Engineer: The binder covers an exposed strand edge on the target, the hydrophobic surface beside it and the flanking helices. The target is thioredoxin domain containing 16 from Nothobranchius pienaari, possibly just one domain of it.

Target sequence: MMFVYFQQNVSPTISLFLVELEKSAEALRDYGFLVGKVSCEKELVQEYCTEERYQHTAFLFRGGKEFLSFDLDTVFDVNSIVSEVLL

Starting design, a 91-residue minibinder: SEKTDTRTVTINGETRTVTAKYEIRKDSKGKNVARAVFSIDGEEVLELEMPKDDYDEDSADAFVNRLRELSKALPELAEIILAFAEILKNQ

Predicted complex (target, then binder):
């Protein structure tokens, strides 16, 4: 399984959410997940990250298909994200 | 210890320098982590990590397989992701 999150150009509020995503990725790696970060803030990548589903989002993938998504509209911390993934 | 490979590829009609860097690093808990960082024209654009034992060559093959899966899951990014997978291939 893969947990992938998208680094965007960010406000202070979004920066806190990205910190929680980074912590969640580190925790999930301890459970044997591949974890990934896509640097959508980089000029060379931005045009490929324009789809709305990549904006301030992380995905859990199983077998190359989206299984869960996490976004800014939901209050998540490391424990909430890890608990949802490990169900 | 660290393995680096660099190629020139065409991405979106532009010739770009693409770099893949592999390493085994210790996390904050002292566990081994296989890490691959992919750069375009010197800017790091994708980072992948997974738990790892002490051998390196299986990490590259594992990342190639995962990059191909990821390209199917993220079709908007597939061109970039597959360019990274091509660099990781031997041959």
């Amino acid at each position: 399984m893969m947990f992938v999150y998208f680094q965007q150009n960010v406000s202070p509020t979004i920066s806190l959410f990205l910190v929680e995503l980074e912590k969640s990725a580190e925790a999930l790696r301890d459970y044997g997940f591949l974890v990934g970060k896509v640097s959508c803030e980089k000029e060379l990548v931005q045009e490929y990250c324009t789809e709305e589903r990549y904006q301030h989002t992380a995905f859990l993938f199983r077998g190359g298909k989206e299984f869960l998504s996490f976004d800014l509209d939901t209050v998540f911390d490391v424990n909430s994200i890890v608990s949802e993934v490990l169900l | 210890s660290e393995k680096t490979d660099t190629r020139t590829v065409t991405i979106n009609g532009e010739t770009r320098t693409v770099t893949a860097k592999y390493e085994i690093r210790k996390d904050s808990k002292g566990k081994n982590v296989a890490r691959a960082v992919f750069s375009i024209d010197g800017e790091e654009v994708l980072e992948l990590e997974m738990p790892k034992d002490d051998y390196d060559e299986d990490s590259a093959d594992a990342f190639v397989n995962r990059l191909r899966e990821l390209s199917k899951a993220l079709p908007e990014l597939a061109e970039i992701i597959l360019a990274f997978a091509e660099i990781l291939k031997n041959q």

What holds them together?

Analyst: The binder's fourth strand pairs with the target's backbone at V35, K37 and S39, while its two helices lie against mostly hydrophobic side chains. All structures and binding changes here are computed predictions, not measurements.

Engineer: The first trial is A73G, in the binder's first helix. The alanine rests against target F61 and G64, and its backbone hydrogen-bonds to target R53.

Analyst: The mutant is predicted to bind better and becomes the parent. Glycine only grazes target F59, K65 and F67, but binder L70 gains target V4, and binder S28 and R66 gain hydrogen bonds. Removing the methyl may let the helix settle differently, even though contacts with target F61 are lost.

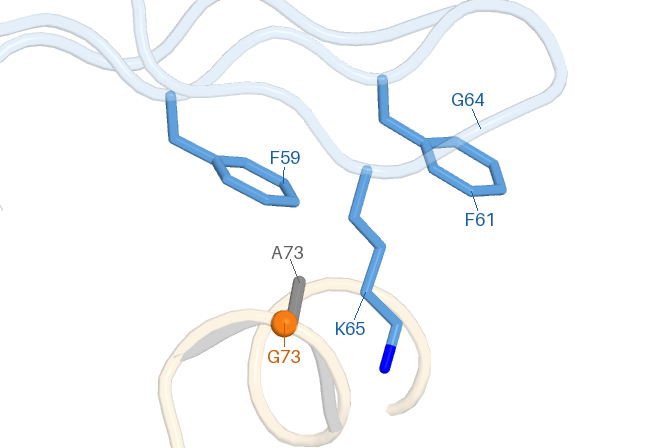
A73G with target F59, F61, G64 and K65, showing the old side chain in gray, the new one in orange and target residues in blue. Throughout, dashed lines are the polar contacts of just the one model drawn; only those that persist from model to model count as bonds in the text.

Engineer: What about E47D? This binder glutamate pairs with target K37, backbone to backbone.

Analyst: The prediction is about level, so the parent stays. Aspartate keeps the pairing, which probably does not depend on side-chain length.

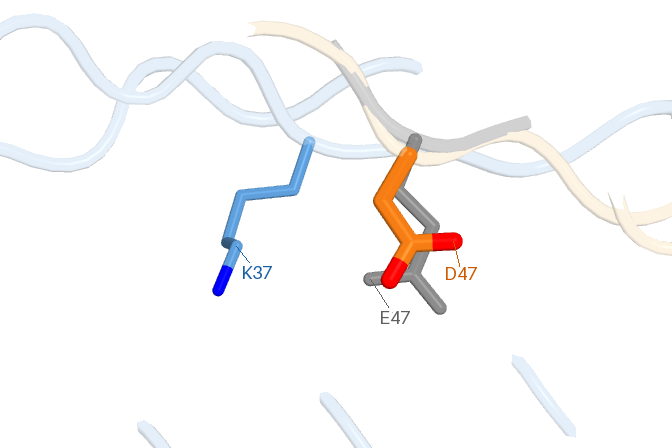
E47D beside target K37.

Engineer: Next is R25Y, in the binder's second strand, where the arginine sits near the like charge of target R29.

Analyst: Predicted binding hardly changes, and the mutation is dropped. Tyrosine just brushes target R29. Binder D27 gains a salt bridge to that arginine, but binder S28 and R66 lose their hydrogen bonds, so the effects may cancel.

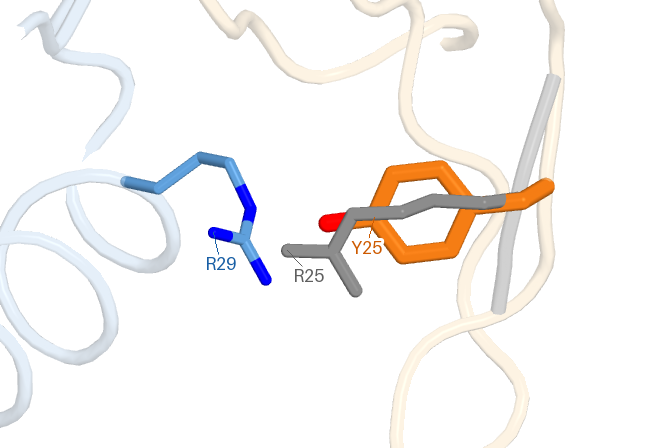
R25Y beside target R29.

Engineer: And L46W? The leucine, on the binder's pairing strand, lies against target V38.

Analyst: That comes out behind in the prediction. Tryptophan still touches target V38, but binder L48 loses target L34. The large ring may crowd the junction between the strands.

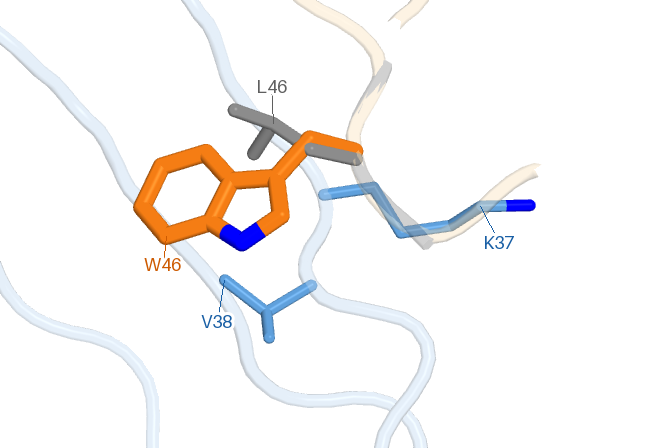
L46W with target K37 and V38.

Engineer: E47V returns to the binder glutamate whose backbone pairs with target K37.

Analyst: It is predicted to bind much like the parent and is not kept. The pairing survives again. With glutamate, aspartate and valine all comparable, the backbone seems to matter here more than the charge.

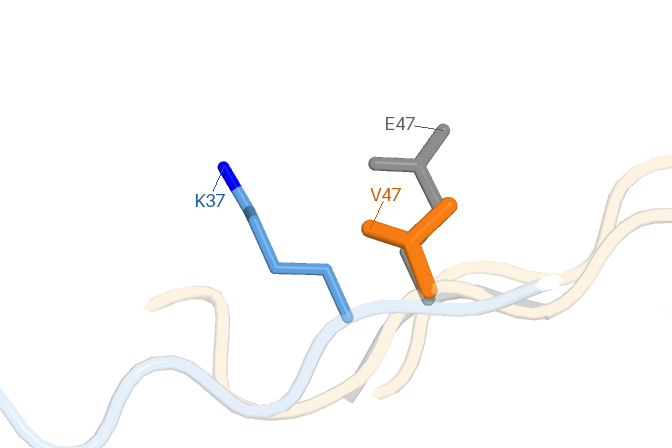
E47V beside target K37.

Engineer: How does L74R fare? The leucine, in the loop between the binder's helices, touches target F6, Y54, F59 and F67.

Analyst: The design is predicted to bind far worse. The binder moves on the target, and the arginine forms a salt bridge with target E47 instead of meeting the aromatic rings. Binder L46 and L48 lose their hydrophobic contacts too. That aromatic cluster is probably a poor home for a charge.

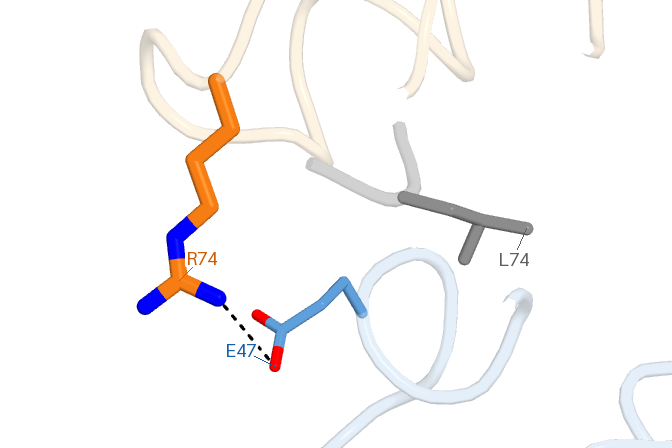
L74R near target E47, with the old binder superimposed on the new pose.

Engineer: Then comes S28N, in a binder loop where the serine hydrogen-bonds to target E26.

Analyst: The prediction shows no real difference, so serine stays. Asparagine makes only glancing contact with target E26, while binder D27 and P51 pick up target R29. The serine's bond appears dispensable, or its loss is offset.

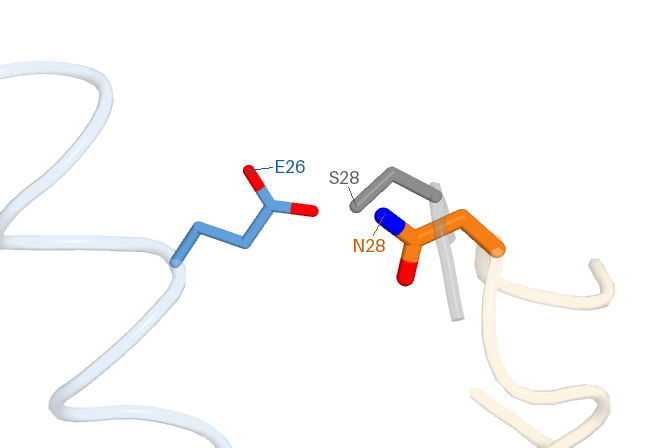
S28N beside target E26.

Engineer: L74N puts a neutral amide in place of the binder leucine among target F6, Y54, F59 and F67.

Analyst: It falls far behind in the prediction. The binder again shifts, leaving asparagine at the fringe of target E47. Since charged and neutral polar replacements both cost so much, the likely cause is losing the leucine's hydrophobic fit among the rings.

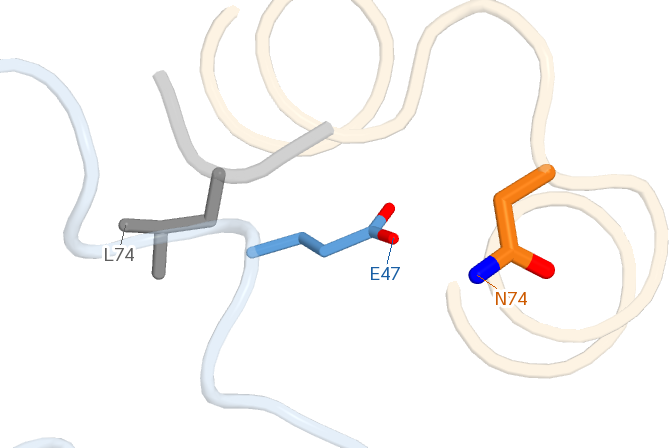
L74N near target E47, with the old binder overlaid on the new pose.

Engineer: What does D41L do? This aspartate in a binder loop only skims target L44.

Analyst: Predicted binding stays about the same, and the parent is unchanged. Leucine does make fuller contact with target L44, but perhaps the spot is too exposed for that to count for much.

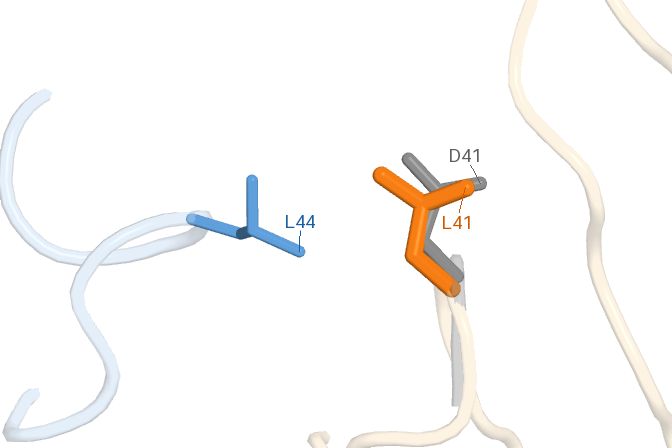
D41L beside target L44.

Engineer: Now E49Y, on the binder's pairing strand. The glutamate lies against target R29, forms a salt bridge with it, and shares backbone hydrogen bonding with target V35.

Analyst: This one comes out ahead in the prediction, so the parent now carries A73G/E49Y. Tyrosine keeps the backbone pairing and rests against target E22. Binder D27 takes over the salt bridge to target R29, and binder R25 leaves that like charge for a bridge with target E22. The gain plausibly reflects both the ring's contact and better-matched charges around it.

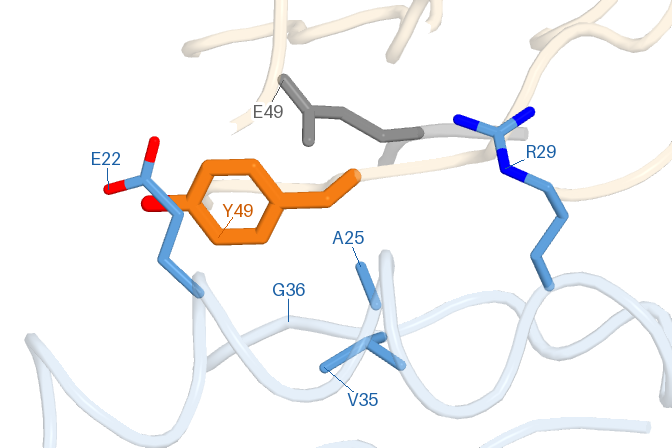
E49Y with target E22, A25, R29, V35 and G36.

Engineer: Two positions along is P51E. The binder's proline sits against target R29.

Analyst: The mutant is predicted to bind worse than the new parent. Glutamate touches target R29 without forming a salt bridge, and binder K31 and N32 lose their contacts with that arginine. Proline's rigidity may help hold this corner in place.

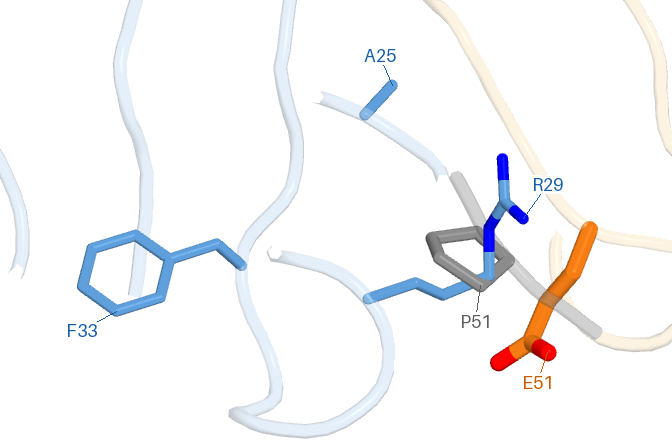
P51E with target A25, R29 and F33.

Engineer: What about R66Y, in the binder's first helix? The arginine hydrogen-bonds to the backbone of target M1 and leans on target L34.

Analyst: The prediction puts it behind. Tyrosine touches target M2 and L34 and hydrogen-bonds to the backbone of target G32, but gives up the bond to M1. Arginine's flexible reach or charge may suit the site better, though the contacts alone do not settle it.

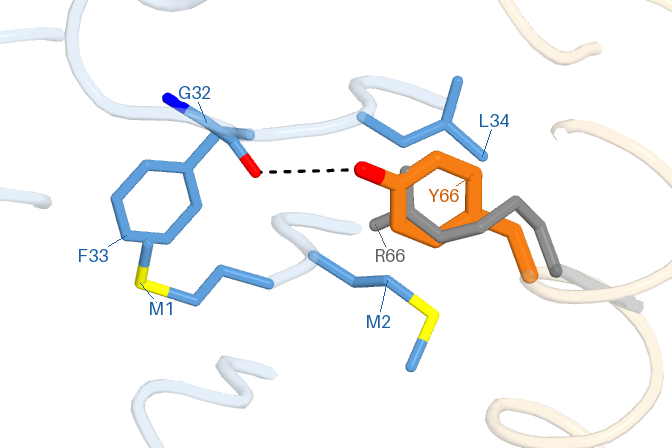
R66Y with target M1, M2, G32, F33 and L34.

Engineer: E76I is in the binder's second helix. The glutamate forms a salt bridge with target R53 and a hydrogen bond with Y54, while lying against the like-charged target E51.

Analyst: With isoleucine, the design is predicted to bind worse. It touches target Y48 and E51 but can make neither polar bond, and binder L70 loses target V4 and F59. The glutamate's bonds apparently outweigh any repulsion from its neighbour.

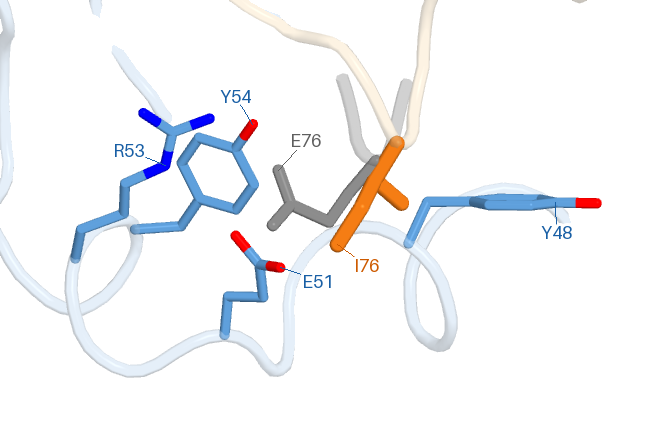
E76I with target Y48, E51, R53 and Y54.

Engineer: And N12D, where the asparagine in a binder loop hydrogen-bonds to target E47?

Analyst: It draws roughly even in the prediction and is not carried forward. Aspartate contacts and hydrogen-bonds to target Y48 instead, which looks like an even trade of partners.

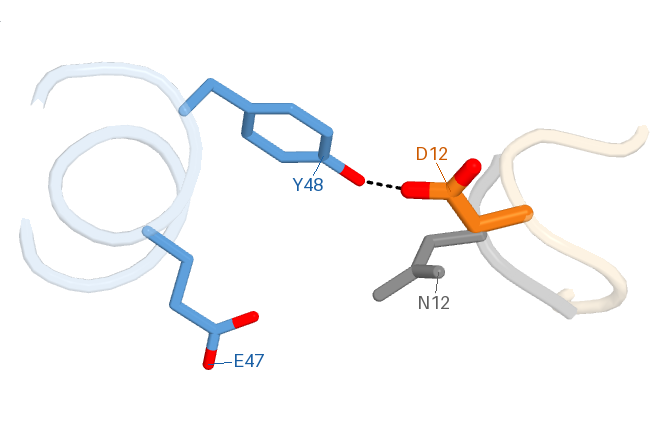
N12D with target E47 and Y48.

Engineer: Y22A changes a tyrosine in the binder's second strand that has no lasting contact with the target.

Analyst: The change leaves the design behind in the prediction. Alanine makes no lasting contact either, so direct interactions cannot explain it. Binder L70 loses target V4 and binder K72 loses its backbone bond to target K65, hinting that the ring supports the binder's own fold.

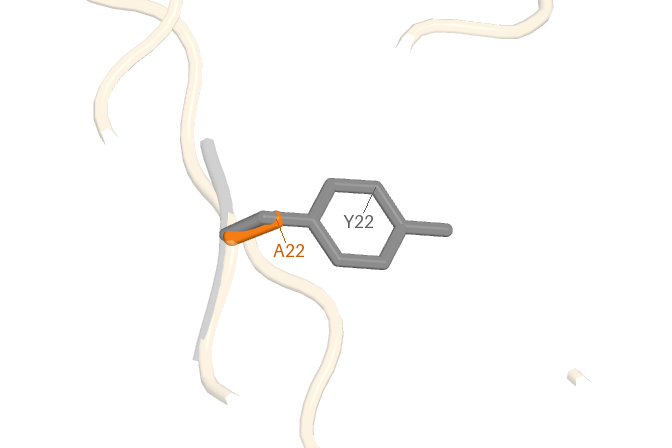
Y22A, with no target residue near enough to draw.

Engineer: How about N32Q, in the binder's third strand? The asparagine's backbone hydrogen-bonds to target R29.

Analyst: It is predicted to bind worse, so the parent stands. Glutamine holds no persistent target contact, and binder D27 loses both its salt bridge to target R29 and its contact with E26. The longer side chain may alter the adjoining loop, displacing even a backbone bond.

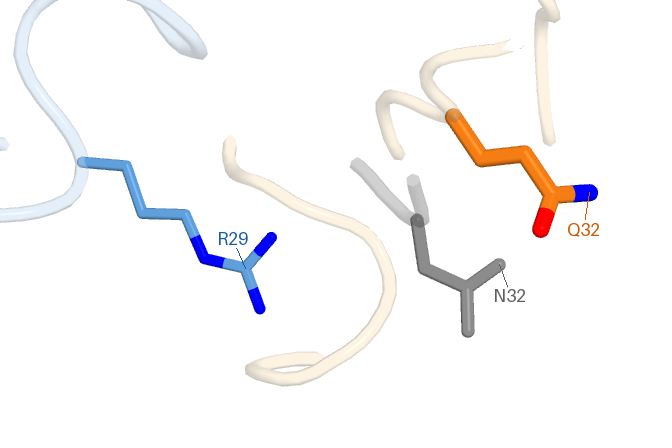
N32Q beside target R29.

Engineer: Which design is best overall?

Analyst: A73G/E49Y, which is predicted to bind better than the start and has a confidently modelled interface.

Final sequence: SEKTDTRTVTINGETRTVTAKYEIRKDSKGKNVARAVFSIDGEEVLELYMPKDDYDEDSADAFVNRLRELSKGLPELAEIILAFAEILKNQ

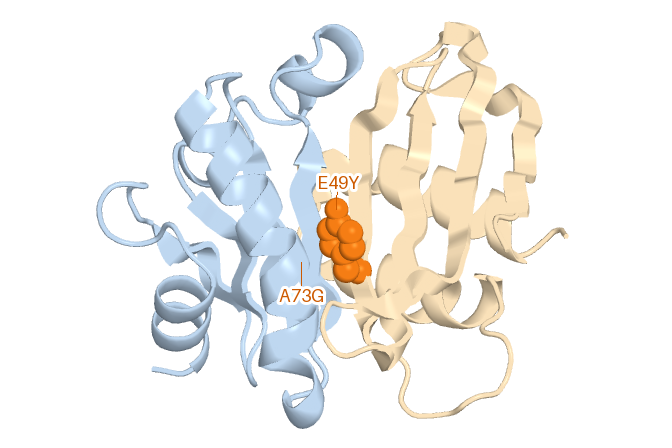
The whole final complex, with the target in pale blue, the binder in pale orange and the side chains that differ from the start as orange spheres.

Engineer: So what does this target want from a binder?

Analyst: The predictions favor a strand paired with target V35, K37 and S39, with hydrophobic support beside it. Binder L74 against target F6, F59 and F67 is the most sensitive position tested. Binder L70 covers target M2, V4 and F59, and L46 and L48 meet target V38 and L34. Glycine is preferred to alanine at binder position 73, and tyrosine to glutamate at 49.

Around that core, they favor binder R66 reaching the backbone of target M1, binder E76 bonding to target R53 and Y54, and binder P51 and N32 holding the region around target R29. Binder positions 12, 25, 28, 41 and 47 tolerate the substitutions tried. The predictions argue against polar side chains at binder position 74, tryptophan's bulk at 46, trading the glutamate at 76 for a hydrophobic residue, and trimming binder Y22 just because it sits away from the target.